# Side-chain edits in a minibinder against a DUF2218 protein

The site on this DUF2218 domain-containing protein from Actinomycetes mixes charged and nonpolar chemistry. A helix bearing two glutamates lies among loops that present aromatic rings, a proline and backbone polar groups. A binder has to cover the nonpolar surfaces while leaving the polar groups with either a partner or access to water.

Target sequence: MPTTTLVTSVQLSKAEALEILSDALSASWVSDDPGEVTLALHDGVMLSIEVPKFGEDLPLTLDCHHRDPKVLEQVVNQVVSTLTGTLGWTIHIPL

Starting binder, 86 residues: NRRRRYRYRLAKFQESVDRSLAFSGLSDKEKKIIQDLLSKDFTAEELEEKSYEYWKKAKKDPNNKFPMRLWYLLYEKAEAVEQAEQ

Backbone model:
Amino acid sequence: MPTTTLVTSVQLSKAEALEILSDALSASWVSDDPGEVTLALHDGVMLSIEVPKFGEDLPLTLDCHHRDPKVLEQVVNQVVSTLTGTLGWTIHIPL
Amino acid sequence: NRRRRYRYRLAKFQESVDRSLAFSGLSDKEKKIIQDLLSKDFTAEELEEKSYEYWKKAKKDPNNKFPMRLWYLLYEKAEAVEQAEQ
């Protein structure tokens, strides 16, 4: 399944990230297991929040998924625009 | 080294709790309940059990931020405690 990883400039817990991202992206959460949560974005794109262990100074990363790479690209561009524009984050998409 | 890593990870977790509650929109009463519960010295297993109970409540009432917040904070504390014990 097509996946795009966003490396952000911030160090947040998963709880902080869930609150901030659900508000900024106007997204609801989905969870089938207590250890997992994803945000349901527009057009069926799903966003997973990946955080390092507490005490590690590594940035928050976000994994976006969709079966259609064109849909994925369009929504990722919107996510990047929202997070940089609204929250002031810097985002890098690794190759 | 184990006790030093334990205290460091829990201190970082507590900083995360403080930031998370500042953003939350929860009442002062709800914030106090959360902080009192998270201040106790539970094992990772106990924290996971409590987290599971609030996860069930959050699923039944997904717009209520209180059980959702407790679910995630208890789960994250359980991970921090478990990681510190390694």

Each effect reflects a computed assessment of a predicted interface, so neither structures nor outcomes are measured.

Binder helix 1 faces target Ser13, Glu16 and the Lys53–Gly55 loop. Helix 3 meets the target's Trp29–Pro34 stretch, and helix 4 runs across the target helix to reach both regions. Every edit is made to the template, the best binder so far, which is initially the starting design.

## Trial 1: p.Lys65Tyr

Binder Lys65, on helix 4, forms a salt bridge with target Glu19. With tyrosine in its place, predicted affinity is lower, and the template stays. The variant cannot be placed reliably on the target, but loss of a positive charge beside the glutamate is a plausible cause.

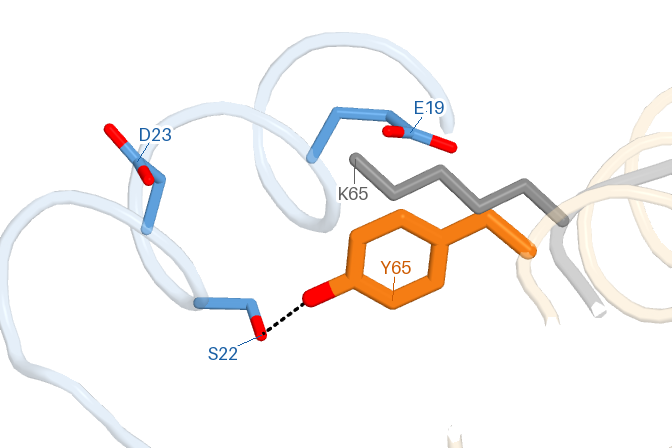
The p.Lys65Tyr edit, with the old side chain in gray, the new one in orange and target Glu19, Ser22 and Asp23 in blue. Throughout, dashed lines are the polar contacts of just the one model drawn; only those that persist from model to model count as bonds in the text.

## Trial 2: p.Lys65Arg

Arginine now replaces the same lysine opposite target Glu19. Computed binding is essentially unchanged, and lysine is retained. Arg65 packs against target Glu19 and forms salt bridges with both it and Asp23. Together, the two trials suggest that positive charge matters here, while an additional acidic partner adds little.

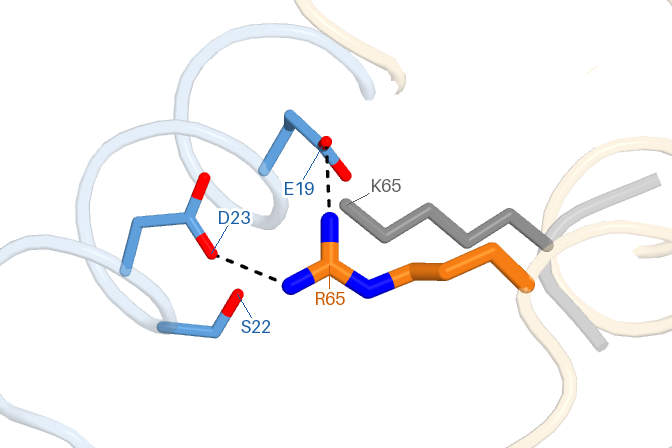
The p.Lys65Arg edit beside target Glu19, Ser22 and Asp23.

## Trial 3: p.Ala58Leu

Binder Ala58, on helix 3, rests against target Trp29 and is changed to leucine. The variant underperforms by a wide margin in silico and is dropped. Its bound arrangement is uncertain. The space beside the indole ring probably accommodates a methyl group but not leucine's bulk.

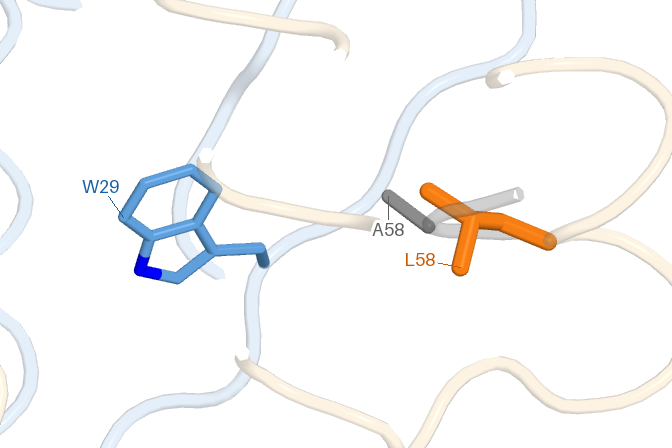
The p.Ala58Leu edit with target Trp29.

## Trial 4: p.Glu76Trp

Tryptophan replaces helix 4 Glu76, which hydrogen-bonds to the backbone of target Lys14 and Ala15 and touches Lys14 and Phe54. The edit is computed to be strongly unfavorable and is discarded. No dependable complex emerges. Backbone NH groups at the start of a helix suit a carboxylate, and a bulky indole likely both forfeits that pairing and crowds the site.

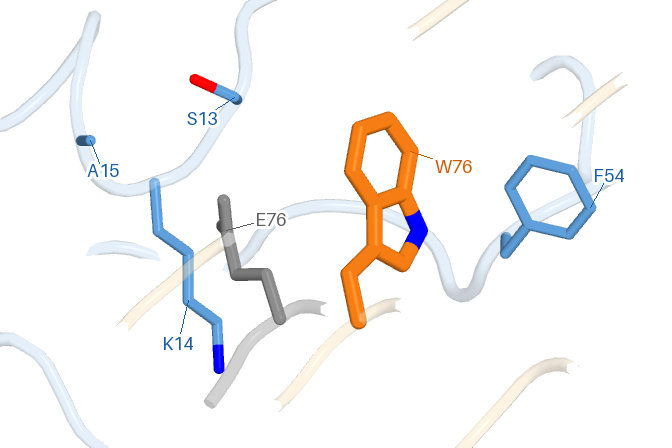
The p.Glu76Trp edit near target Ser13, Lys14, Ala15 and Phe54.

## Trial 5: p.Gln83Tyr

Gln83, late in binder helix 4, lies against target Lys53 and becomes tyrosine. Predicted affinity stays about level, so the template keeps glutamine. The ring meets target Phe54 instead. Binder Tyr8 gains a hydrogen bond to target Asp57, while helix 1 loses contacts with target Gly55 and the Phe54 backbone, so gains and losses may cancel.

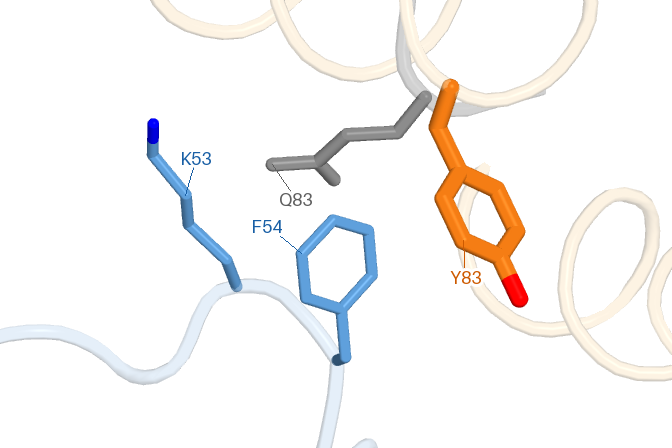
The p.Gln83Tyr edit with target Lys53 and Phe54.

## Trial 6: p.Lys59Arg

This edit puts arginine at helix 3 Lys59, a hydrogen-bond donor to the backbone of target Ser31. The variant roughly matches the template in silico and is not adopted. Arg59 preserves the bond and also touches target Trp29, which suggests that either long, basic side chain serves.

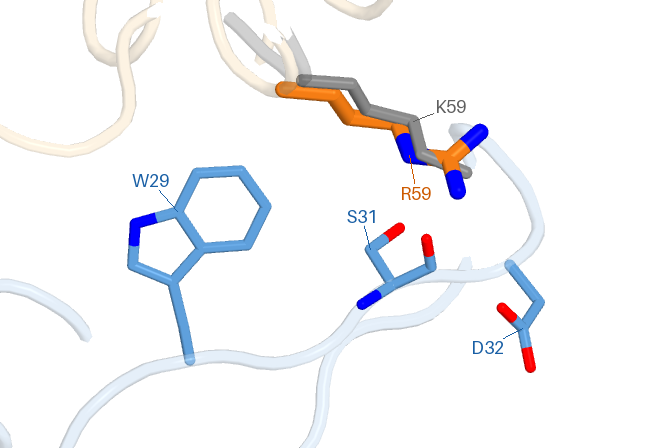
The p.Lys59Arg edit alongside target Trp29, Ser31 and Asp32.

## Trial 7: p.Arg69Pro + p.Ala80Ser

Two helix 4 residues change: Arg69, which packs and forms a salt bridge with target Glu19, and Ala80, which only grazes target Phe54. Computed binding goes down sharply, and neither edit is kept. The binder has no reliable placement. Proline removes the charge and may distort the helix, although its effect cannot be separated from that of serine.

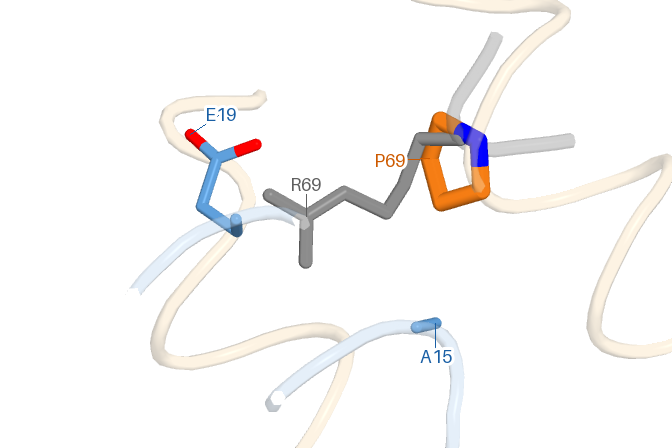
The p.Arg69Pro edit with target Ala15 and Glu19.

## Trial 8: p.Trp55Phe + p.Glu76Asp

Binder Trp55, on helix 3, hydrogen-bonds to target Ser31 and covers Asp32, Asp33 and Pro34, while binder Glu76 engages the backbone of target Lys14 and Ala15. With both side chains made smaller, the variant outperforms the template in silico and replaces it.

Phe55 loses the hydrogen bond but packs along target Trp29 and Ser31 through Pro34. Asp76 bonds to target Ser13 and the Ala15 backbone. Elsewhere, binder Lys59 gains a salt bridge with target Asp32, and binder Gln83 a bond to the target Phe54 backbone. A small resettling of the interface may be responsible, and neither edit can be credited alone.

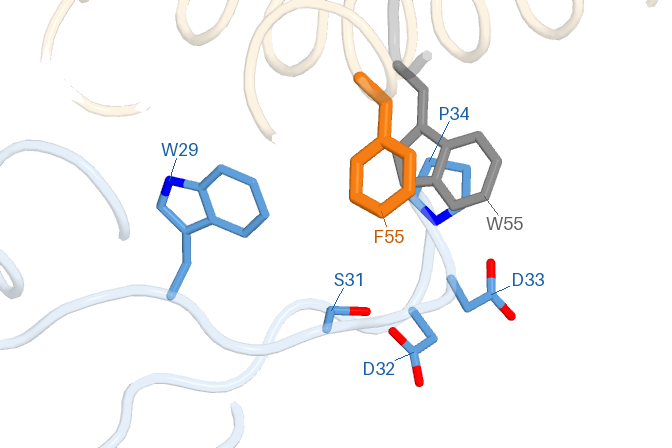
The p.Trp55Phe edit beside target Trp29 and Ser31 through Pro34.

## Trial 9: p.Gln83Thr

Binder Gln83 now touches target Lys53 and bonds to the Phe54 backbone. Predicted affinity is far lower with threonine, so glutamine stays. The new contacts are too uncertain to interpret. Since tyrosine is tolerated in trial 5, the cause may be threonine's short reach or its β-branching, which suits helices poorly.

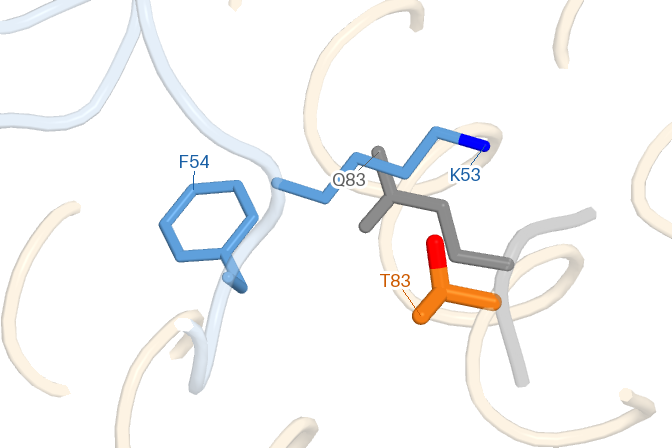
The p.Gln83Thr edit near target Lys53 and Phe54.

## Trial 10: p.Tyr72Leu

Leucine replaces helix 4 Tyr72, which in this template sits against target Ala15 and Leu18. Computed binding goes up, and the edit is carried forward. Leu72 touches the same residues, and neighboring binder Trp71 regains contact with target Ser31. The contacts offer little explanation, though a smaller aliphatic group may fit this nonpolar patch more comfortably.

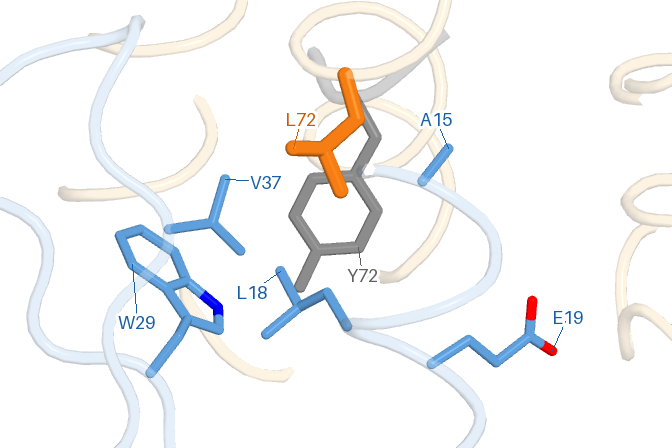
The p.Tyr72Leu edit among target Ala15, Leu18, Glu19, Trp29 and Val37.

## Trial 11: p.Leu72Phe + p.Glu79Thr

On helix 4, Leu72 contacts target Ala15 and Leu18, and Glu79 forms a salt bridge with target Lys14. Changing both is computed to be highly unfavorable, leaving the template as it is. Phe72 additionally reaches target Val37, but Thr79 makes no persistent contact and binder Asp76 loses its bond to target Ser13. The missing salt bridge, renewed bulk at position 72, or both could be responsible.

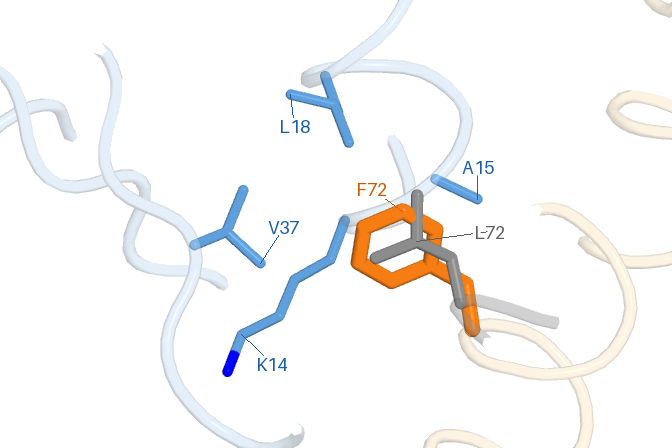
The p.Leu72Phe edit with target Lys14, Ala15, Leu18 and Val37.

## Trial 12: p.Asp76Gln

Binder Asp76 bonds to target Ser13 and the Ala15 backbone and touches Phe54. Its glutamine variant greatly underperforms in silico and is set aside. Gln76 retains only the Phe54 contact, and the bridge from binder Glu79 to target Lys14 disappears. A neutral amide seems a poor substitute for negative charge at the positive end of the target helix dipole.

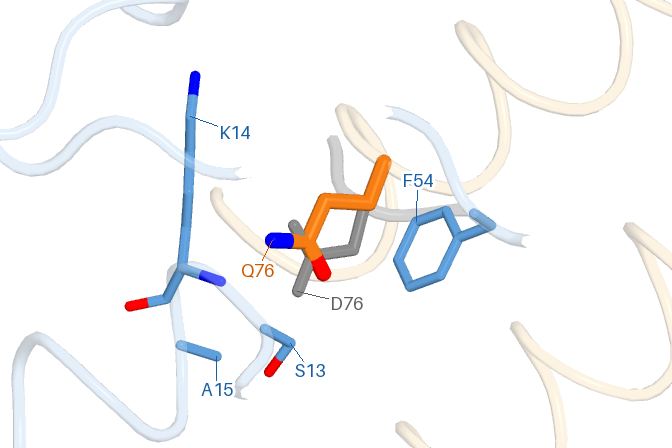
The p.Asp76Gln edit near target Ser13, Lys14, Ala15 and Phe54.

## Trial 13: p.Asp76Glu

The same aspartate, with its bonds to target Ser13 and Ala15, reverts to glutamate. Predicted affinity is about the same, and Asp76 remains. Glu76 bonds to the backbone of target Lys14 and Ala15 and packs against Ser13, Lys14 and Phe54. Charge appears to matter more here than side-chain length.

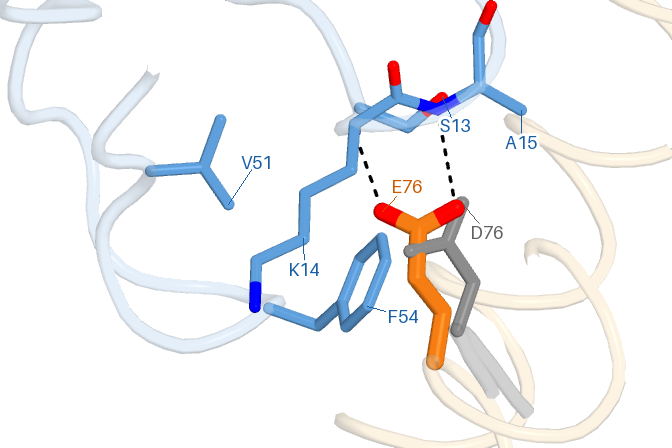
The p.Asp76Glu edit among target Ser13, Lys14, Ala15, Val51 and Phe54.

## Trial 14: p.Met68Ile

Helix 4 Met68, which leans on target Trp29, becomes isoleucine. Computed binding holds steady, and the template keeps methionine. Ile68 maintains the contact, and binder Pro62 also engages target Trp29, while binder Asp76 loses its hydrogen bonds to the target. Either nonpolar side chain seems adequate.

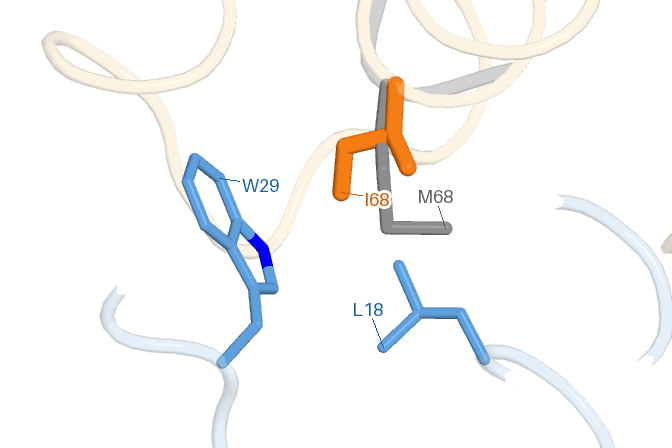
The p.Met68Ile edit with target Leu18 and Trp29.

## Trial 15: p.Phe13Ile + p.Phe55Arg

Two binder rings are replaced: Phe13 on helix 1, which contacts target Phe54, and Phe55, which covers target Ser31 through Pro34. Predicted affinity is much lower, and the pair is rejected. The modelled complex is unreliable. Losing aromatic packing against two separate loops is a likely cause, but each edit's share is unknown.

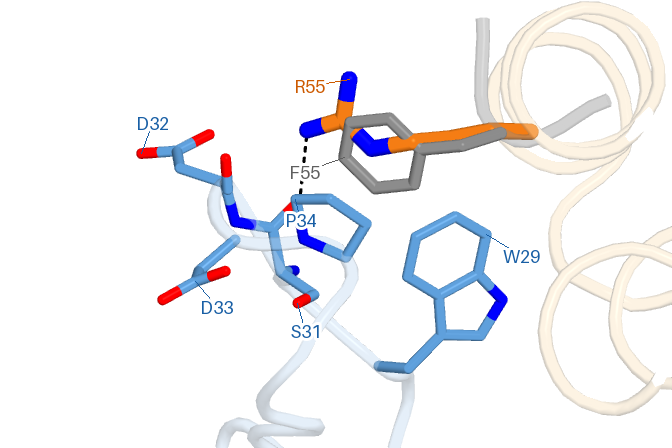
The p.Phe55Arg edit beside target Trp29 and Ser31 through Pro34.

## Trial 16: p.Arg19Gln

Glutamine takes the place of helix 1 Arg19, which packs and forms a salt bridge with target Glu16. The edit is computed to be unfavorable, so arginine stays. Gln19 still touches Glu16 and hydrogen-bonds to it, but probably cannot make up for the charge pair. Binder Asp76 also loses its bonds to target Ser13 and Ala15.

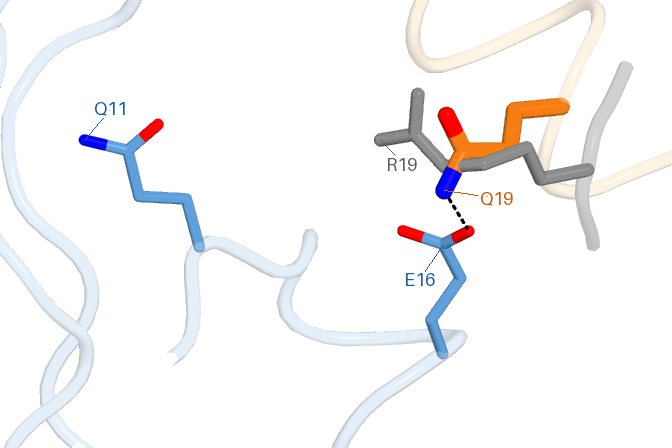
The p.Arg19Gln edit with target Gln11 and Glu16.

## Trial 17: p.Phe55Trp

Binder Phe55, lying along target Ser31 through Pro34, reverts to tryptophan. Predicted affinity is higher, and this variant becomes the template. Trp55 keeps the packing and restores the hydrogen bond to target Ser31, plausibly the advantage of an indole. Binder Phe23 and Pro62 gain contacts with target Glu16 and Trp29, respectively, although binder Asp76 and Glu79 lose their polar links.

The reverse edit is part of the favorable pair in trial 8. It may be a passenger there, or its effect may depend on the surrounding sequence.

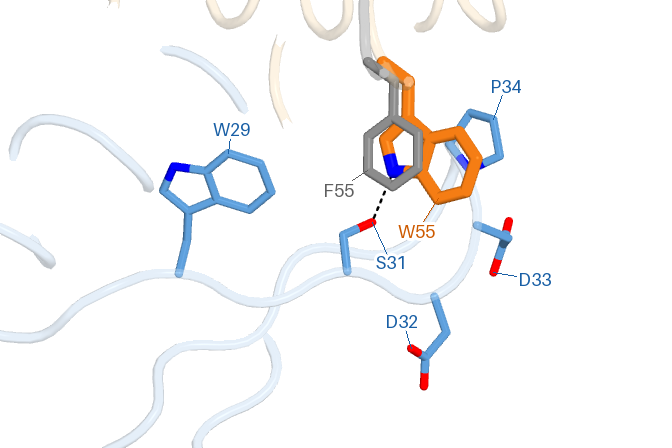
The p.Phe55Trp edit alongside target Trp29 and Ser31 through Pro34.

## Trial 18: p.Arg69Tyr

Tyrosine replaces helix 4 Arg69, a salt-bridge partner of target Glu19. The change is computed to be favorable and joins the template. Tyr69 hydrogen-bonds to target Glu19 and packs against both it and Ala15, while helix 1 gains contacts with target Ser13, Phe54 and Gly55. The ring probably adds nonpolar coverage while its hydroxyl satisfies the glutamate, which still has binder Lys65 as a countercharge.

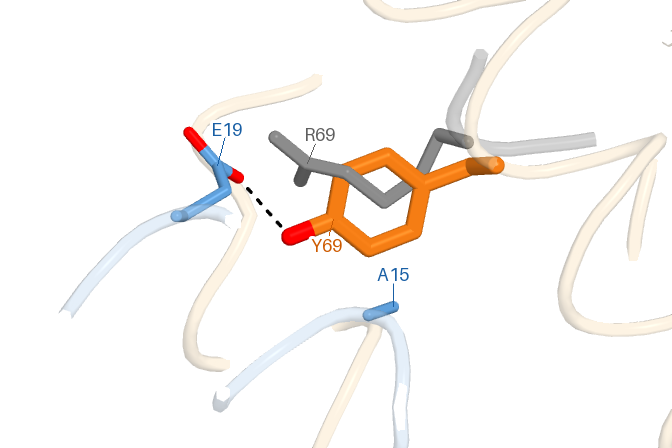
The p.Arg69Tyr edit with target Ala15 and Glu19.

## Trial 19: p.Trp55Met + p.Tyr69His

Binder Trp55 bonds to target Ser31 and covers the loop through Pro34, while binder Tyr69 bonds to target Glu19 and packs against it and Ala15. When both change, computed binding goes down steeply, and the template stands. Met55 touches only target Asp32 through Pro34. His69 keeps the hydrogen bond without the packing, and binder Lys65 loses its bridge to target Glu19. Reduced coverage at either site could contribute.

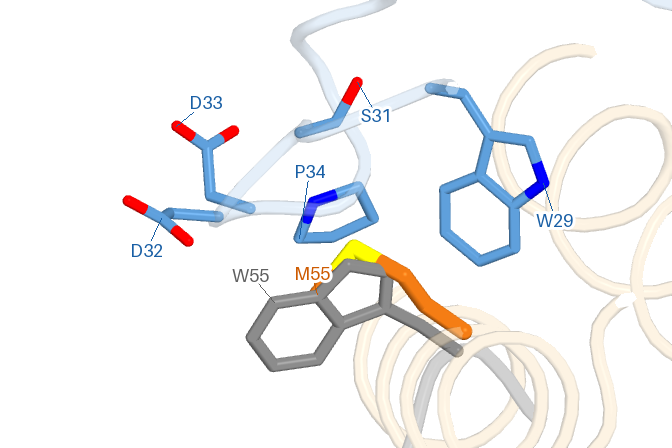
The p.Trp55Met edit near target Trp29 and Ser31 through Pro34.

## Final design: p.Arg69Tyr + p.Tyr72Leu + p.Glu76Asp

The overall best is the template from trial 18. Its interface is confidently modelled, and its predicted affinity is far higher than that of the starting design.

Final sequence: NRRRRYRYRLAKFQESVDRSLAFSGLSDKEKKIIQDLLSKDFTAEELEEKSYEYWKKAKKDPNNKFPMYLWLLLYDKAEAVEQAEQ

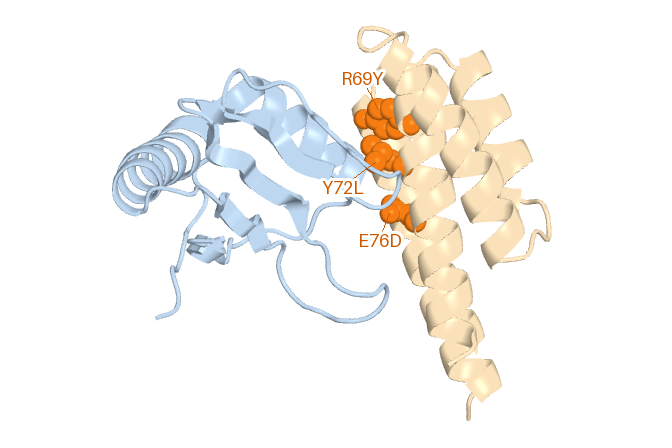
The whole final complex, with the target in pale blue, the binder in pale orange and side chains that differ from the start as orange spheres.

## What this target wants from a binder

Against the target helix, the predictions favor compact nonpolar packing bordered by complementary charges. Binder position 72 does better with leucine than tyrosine, and position 69 with tyrosine, which both packs and hydrogen-bonds, than arginine. Positive charges are preferred at binder positions 19 and 65, opposite target Glu16 and Glu19. Binder position 76 favors either aspartate or glutamate, although its hydrogen bonds vary between models and are absent from the final one.

Against the target loops, the predictions favor binder Trp55 along target Ser31 through Pro34, a small residue at binder position 58 beside target Trp29, and glutamine or tyrosine at binder position 83. Binder Phe13 against target Phe54 and binder Glu79 against target Lys14 seem worth preserving, though both are changed only in paired edits. Binder Tyr52, Trp71 and Tyr75 pack around target Pro34 and remain untested.

The predictions argue against added bulk at binder position 58, neutral replacements at 19, 65 or 76, and a short, branched side chain at 83. Less directly, they also disfavor proline within helix 4 and nonaromatic residues at binder position 55.